Q: What surface of the target does this nanobody cover?

A: It covers a face of beta strands and their adjoining loops on an S1 motif domain-containing protein from a candidate division NC10 bacterium. All structures and binding effects here are computed, and none has been tested experimentally.

Q: Here is the target: MSGVFEARGPDALMLVKHDAVPGFMDEMQSMALYAETPGLLDAADLRRGDRVRITVRQERDRLVAVEIQKIR

And the starting binder: QVQLVESGGGSVQAGGSLRLSCAASGTTSNIVVLGWFRQAPGKEREGVAALYVSSGNTYYADSVKGRFTVSLDNAKNTVYLQMNSLKPEDTALYYCAAIARVRDLGGSIIRPVYWGQGTQVTVSA

Predicted complex (target, then binder):
């Protein structure tokens, strides 16, 4: 998934404004993801407004970020 | 669709206390997390506290542990943030957030986020 980083929550929670995907999501939407480890978020050094590409794995009840790439 | 209205912000001296409230309305049955975020001028918006509705589990930023308590009144669909022992660095615009659980068009479970408009907290030395 790709989008704009919004905020880091407590624990491993991260909020990302997801890019619109025609036919699936007509407008950008803020979404909650969970970093697989806290170190993943620390290493990414994200700031609000950074564009990101995130590799996600769906667990039963949530999306887990397994890789975070800052775009530029 | 979820609407959130924060209240309870204001000015206090260091060492003081405030209690923020956030009333949720609309499609509240699919909310799984209620939380508080804050943003001070020139700083990133950061998560302060989160409450998981089903389990009642709570999580806090290290900077507020032992001082802030998040709680939920299910009958009123209202989440609270009790802020004690306030410090000048707690000065920020505080936002309520609701995280829902929905299935998207592709069949994946996603968690959309809804934000309140924020309430100002100012702590003077």
């Amino acid at each position: 998934m790709s989008g704009v980083f919004e905020a880091r929550g407590p624990d491993a929670l991260m909020l990302v404004k997801h890019d619109a995907v025609p036919g699936f999501m007509d407008e950008m939407q803020s979404m909650a993801l969970y970093a697989e480890t806290p170190g993943l978020l620390d290493a990414a050094d994200l700031r609000r407004g950074d564009r990101v590409r995130i590799t996600v794995r769906q667990e039963r009840d949530r999306l887990v970020a397994v890789e975070i790439q800052k775009i530029r | 669709q979820v609407q959130l209205v924060e209240s309870g912000g204001g000015s206090v001296q260091a060492g003081g206390s405030l209690r923020l409230s956030c009333a949720a309305s609309g499609t509240t049955s699919n909310i799984v997390v209620l939380g508080w975020f804050r943003q001070a001028p020139g700083k990133e918006r950061e998560g302060v506290a989160a409450l998981y509705v089903s389990s009642g589990n709570t999580y806090y930023a290290d900077s507020v542990k032992g001082r802030f308590t998040v709680s939920l009144d299910n009958a009123k669909n209202t989440v609270y943030l009790q802020m004690n022992s306030l410090k000048p660095e707690d000065t920020a615009l505080y936002y309520c957030a609701a995280i829902a659980r929905v299935r998207d068009l592709g069949g994946s479970i996603i968690r959309p986020v809804y934000w309140g408009q924020g309430t100002q907290v100012t702590v003077s030395a």

How do they meet?

A: Numbering sequentially along each chain, not by an antibody scheme, the binder's CDR3 loop lies along target residues Ser30 to Ala32 and reaches Asp61. Its framework and CDR2 cover target Ala7 to Asp11.

Q: In the first trial, does Val113Tyr improve recognition of the target?

A: Yes, predicted recognition improves, making this the running best. In CDR3, valine lies against target Leu15, Ser30, Met31 and Ala32. Tyrosine keeps most of that patch, reaches Val16 and hydrogen-bonds to target Glu6, which binder Trp115 now also engages. A ring with a polar tip seems to suit a greasy patch edged by an acid.

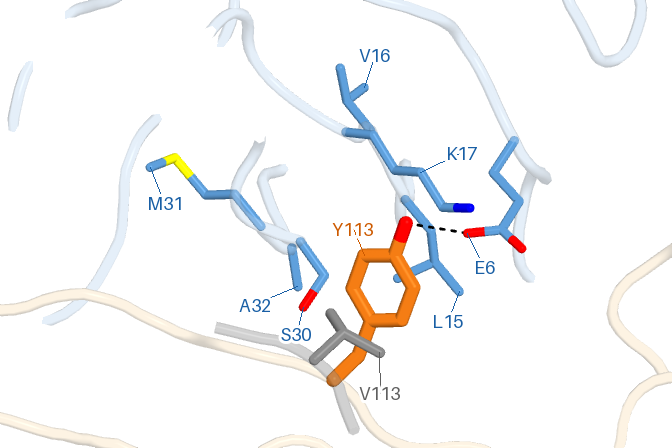
Val113Tyr near target Glu6, Leu15 and Ser30, with the old side chain gray, the new one orange and target residues blue. Dashes in these pictures mark polar contacts in a single prediction; only those that persist from model to model count as bonds in the text.

Q: Does Asp104Ser make the binder stickier?

A: No, it is predicted to be about equally sticky, and is set aside. Neither side chain at this CDR3 position keeps steady contact with the target.

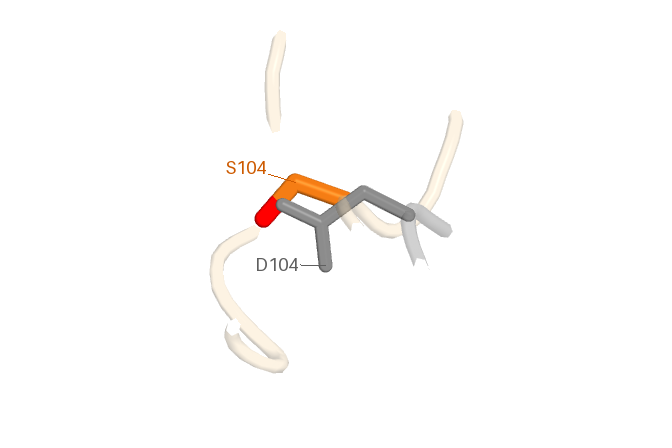
Asp104Ser, with no target residue close enough to draw.

Q: Does Tyr113Gln enhance affinity over the running best?

A: No, predicted affinity is greatly diminished. The variant has no reliable placement on the target, so its contacts are unknown. Glutamine can hydrogen-bond, but probably cannot replace the ring's packing against target Leu15 and Met31.

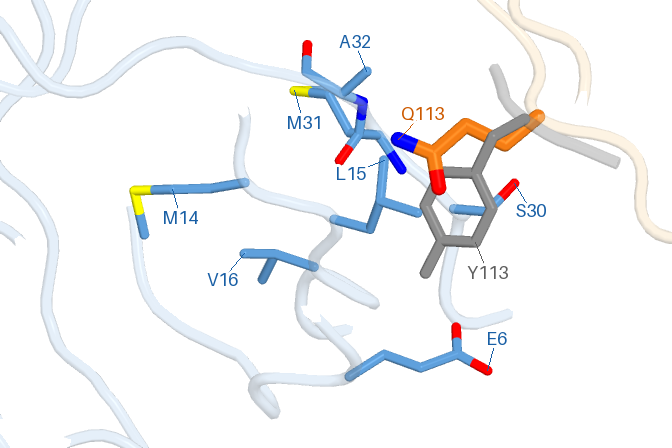
Tyr113Gln laid onto the earlier design's pose, near target Glu6, Leu15 and Met31.

Q: Is Tyr113Leu tolerated without loss of affinity?

A: No, much of the predicted affinity is lost, again without a dependable bound arrangement. Leucine has no hydroxyl to offer target Glu6, and hydrophobicity alone appears insufficient.

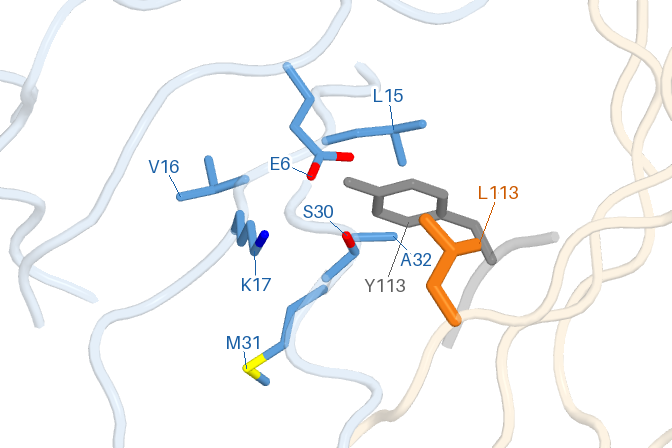
Tyr113Leu beside target Glu6, Leu15 and Ser30.

Q: Would you call Asp104Ser+Arg111Gln a stronger or weaker binder?

A: Stronger, by prediction, and both swaps join the running best. Binder residue 104 still has no steady contact. In CDR3, Arg111 forms a salt bridge with target Asp61 but also lies against target Arg62. Glutamine gives those up, keeps the backbone pairing with target Ala32, and adds packing and hydrogen bonding there. Since Asp104Ser alone is neutral, Arg111Gln probably drives the gain, perhaps by removing a positive charge beside Arg62.

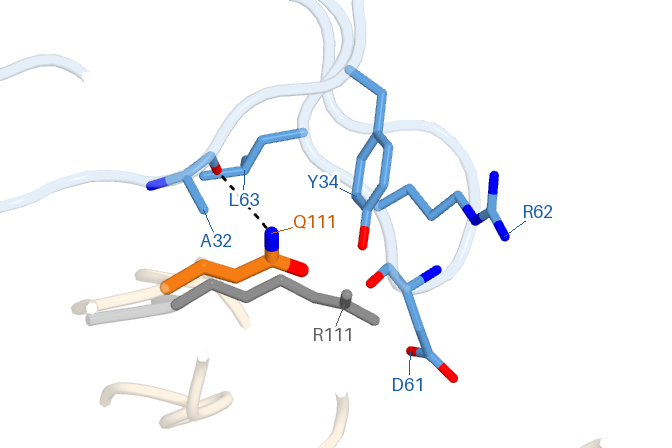
Arg111Gln among target Ala32, Tyr34, Asp61 and Arg62.

Q: Does Tyr113Ser confer improved recognition?

A: No, predicted recognition worsens sharply, and no convincing complex emerges. Serine keeps a hydroxyl, but is presumably too short to reach target Glu6 or cover Leu15 as tyrosine does.

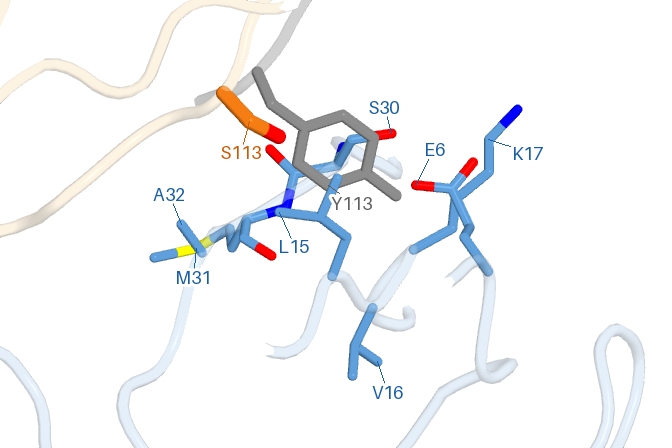
Tyr113Ser near target Glu6, Leu15 and Val16.

Q: Does going back with Tyr113Val make the binder stickier?

A: No, it is modelled as far less sticky. Valine still covers target Leu15 and Ser30 to Ala32, but loses Val16, and both it and binder Trp115 lack the bonds to target Glu6. That suggests the acidic edge matters.

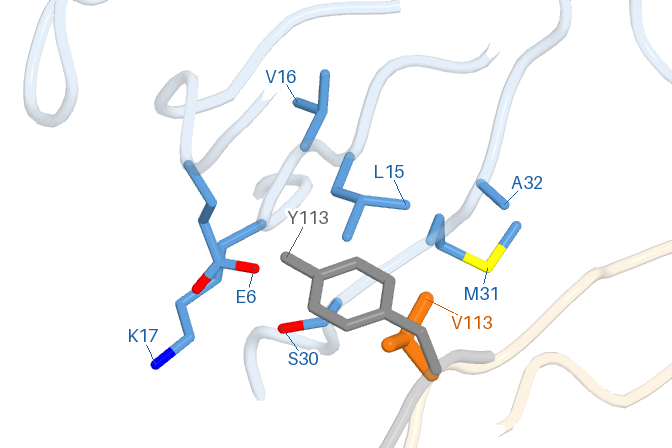
Tyr113Val beside target Glu6, Leu15 and Ala32.

Q: Does Gly107Leu+Tyr113Ser show enhanced affinity?

A: No, computed affinity is greatly diminished, with no trustworthy pose. Gly107 in CDR3 only grazes target Gln58 beforehand. Tyr113Ser is very damaging alone, so this trial says little about the leucine.

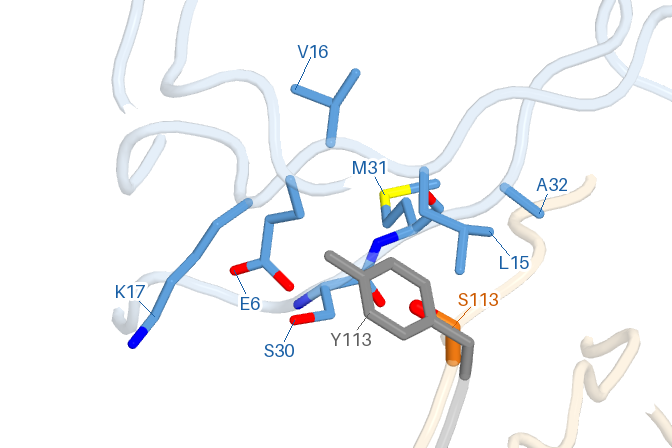
The Tyr113Ser swap of the pair, near target Glu6, Leu15 and Met31.

Q: Is Arg103Tyr tolerated?

A: Yes, with predicted affinity essentially unchanged, though it is not kept. This CDR3 arginine forms a salt bridge with target Asp61, which tyrosine merely brushes. The bridge seems dispensable, perhaps because binder Arg101 also pairs with Asp61.

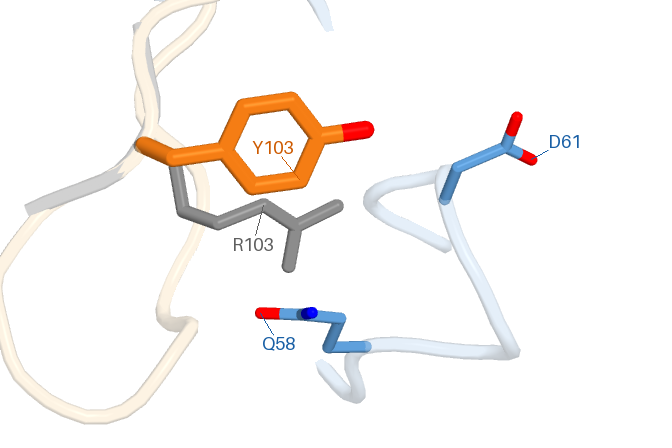
Arg103Tyr beside target Gln58 and Asp61.

Q: Would Ile109Thr give a stronger or weaker binder?

A: Stronger, as predicted, and it becomes the running best. Isoleucine in CDR3 rests against target Gln58, Asp61 and Leu63. Threonine retains the Asp61 contact and the backbone hydrogen bond to Gln58. Meanwhile, binder Gln111 trades some contact with target Ala32 for hydrogen bonds to Tyr34 and the Asp61 backbone. The benefit may come from this resettling of the loop.

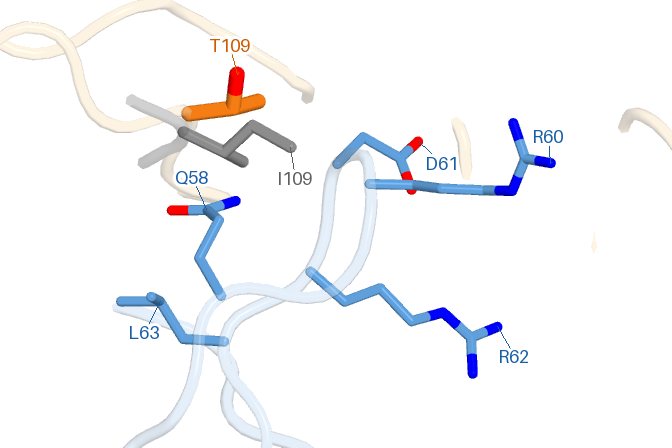
Ile109Thr among target Gln58, Asp61 and Leu63.

Q: Does Thr109Leu+Pro112Lys improve recognition?

A: No, predicted recognition is about the same, and the running best stands. Leucine keeps threonine's contacts with target Gln58 and Asp61. In CDR3, proline skims target Ser30 and Met31, whereas lysine hydrogen-bonds to Gln29. The added contact brings no net gain, and the swaps' separate effects are unknown.

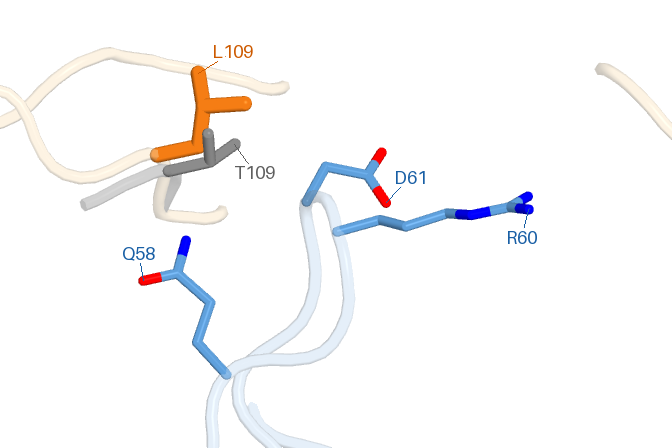
Thr109Leu near target Gln58, Arg60 and Asp61.

Q: Does Ile110Val make it stickier?

A: No, it is expected to be about equally sticky, so isoleucine stays. Either CDR3 side chain rests on target Met31, which apparently accepts a slightly smaller hydrophobic partner.

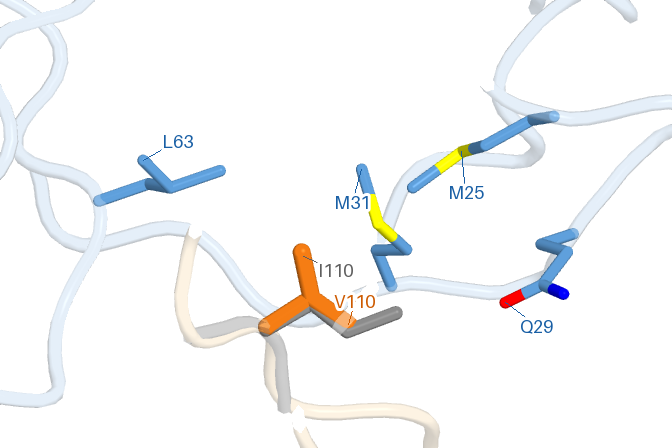
Ile110Val beside target Met25, Met31 and Leu63.

Q: On the present running best, does Tyr113Leu enhance affinity?

A: No, predicted affinity is much diminished. Leucine holds target Leu15 and Ser30 but loses Glu6 and Met31. Binder Arg101 also loses its salt bridge and Thr109 its contacts, suggesting that tyrosine helps seat the wider loop.

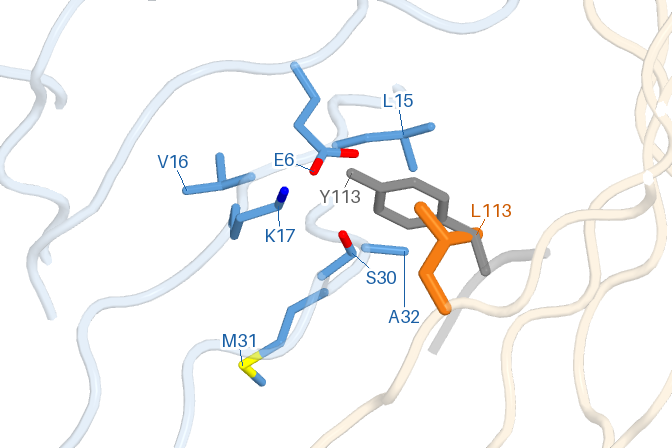
Tyr113Leu among target Glu6, Leu15, Ser30 and Met31.

Q: Is Ile99Phe tolerated without loss of affinity?

A: No, computed affinity drops steeply, and the binder cannot be placed with confidence. Isoleucine, at the start of CDR3, nestles against target Leu13 and Ala32, where a rigid ring may be too bulky.

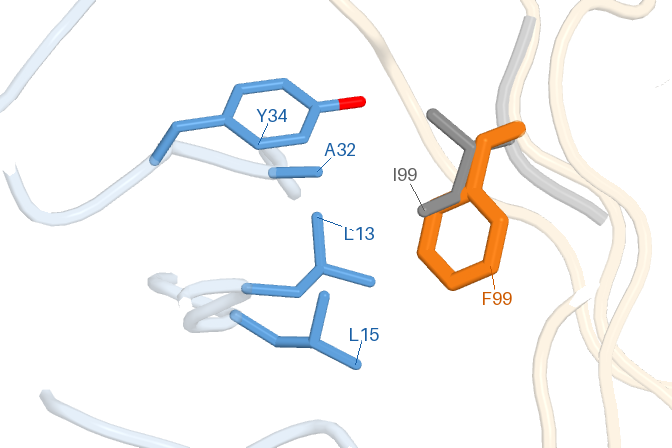
Ile99Phe near target Leu13, Ala32 and Tyr34.

Q: Would Ala50Tyr+Tyr113Val be stronger or weaker?

A: Far weaker, by prediction. In CDR2, alanine touches target Pro10, and tyrosine adds a hydrogen bond to that residue's backbone and contact with Leu13. Valine, however, loses target Glu6. Tyr113Val alone is very costly in an earlier trial and could explain this result, leaving Ala50Tyr's own value open.

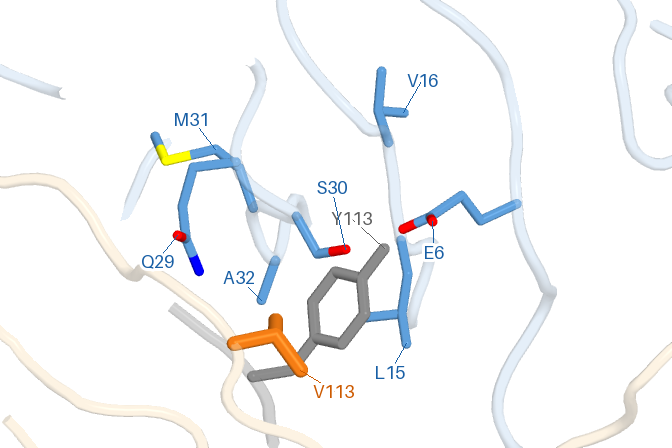
The Tyr113Val swap of the pair, near target Glu6, Leu15 and Gln29.

Q: Does Ser108His+Ile110Lys confer improved recognition?

A: No, modelled recognition worsens greatly. In CDR3, serine's faint touch on target Gln58 gives way to a histidine with no steady partner. Lysine still meets target Met31, but binder Arg101 loses target Asp61, and binder Thr109 its bond to Gln58. A charge beside methionine may unsettle the loop, though neither swap is isolated.

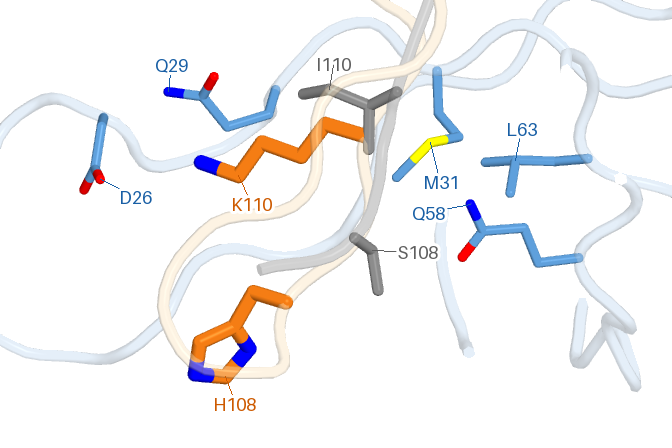
Ser108His+Ile110Lys near target Asp26, Met31 and Gln58.

Q: Does Ser108Asn make the binder stickier?

A: No, it is predicted to be about equally sticky, and is not kept. Like serine, asparagine only grazes target Gln58.

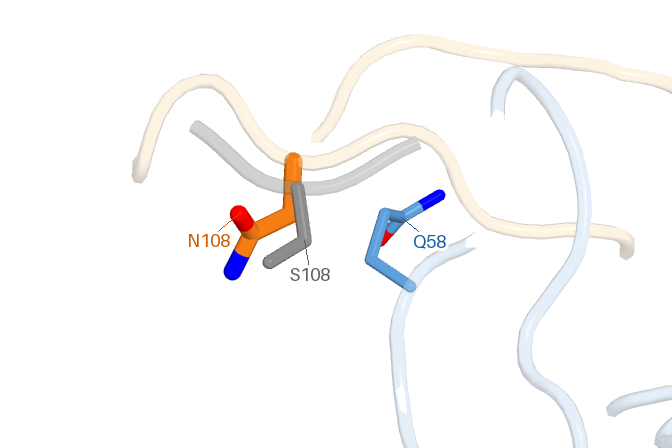
Ser108Asn beside target Gln58.

Q: Which design is best overall?

A: The one carrying Asp104Ser+Ile109Thr+Arg111Gln+Val113Tyr. It is predicted to bind far better than the start, with moderate confidence in its modelled interface.

Its sequence is: QVQLVESGGGSVQAGGSLRLSCAASGTTSNIVVLGWFRQAPGKEREGVAALYVSSGNTYYADSVKGRFTVSLDNAKNTVYLQMNSLKPEDTALYYCAAIARVRSLGGSTIQPYYWGQGTQVTVSA

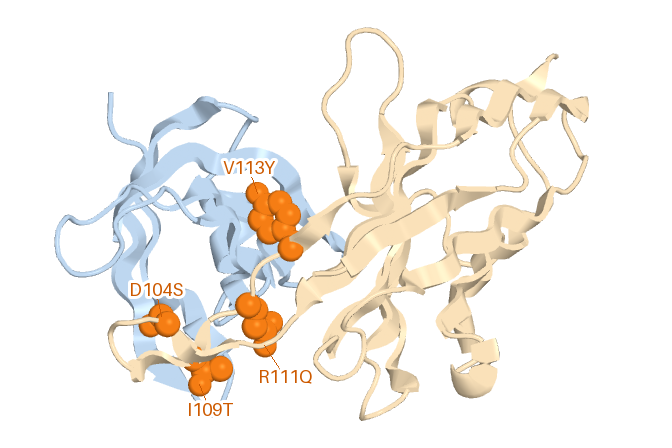
The final complex, with the target pale blue, the binder pale orange and side chains that differ from the start as orange spheres.

Q: What does this target want from a binder?

A: Above all, the predictions favor tyrosine at binder position 113, covering target Leu15 and Met31 while bonding to Glu6. They also favor isoleucine at 99 against target Leu13 and Ala32, isoleucine or valine at 110 against Met31, and neutral glutamine at 111 beside Ala32 and Tyr34. Threonine is preferred to isoleucine at 109, although leucine is comparable when paired with Pro112Lys.

Around these, binder Arg101 pairs with target Asp61, and framework Phe37 and Trp115 cover target Leu15, though no trial varies them. Binder positions 103, 104 and 108 are indifferent to the single swaps tried. The predictions argue against trading Tyr113 for a smaller residue, whether polar or greasy, putting phenylalanine at 99, or combining histidine at 108 with lysine at 110.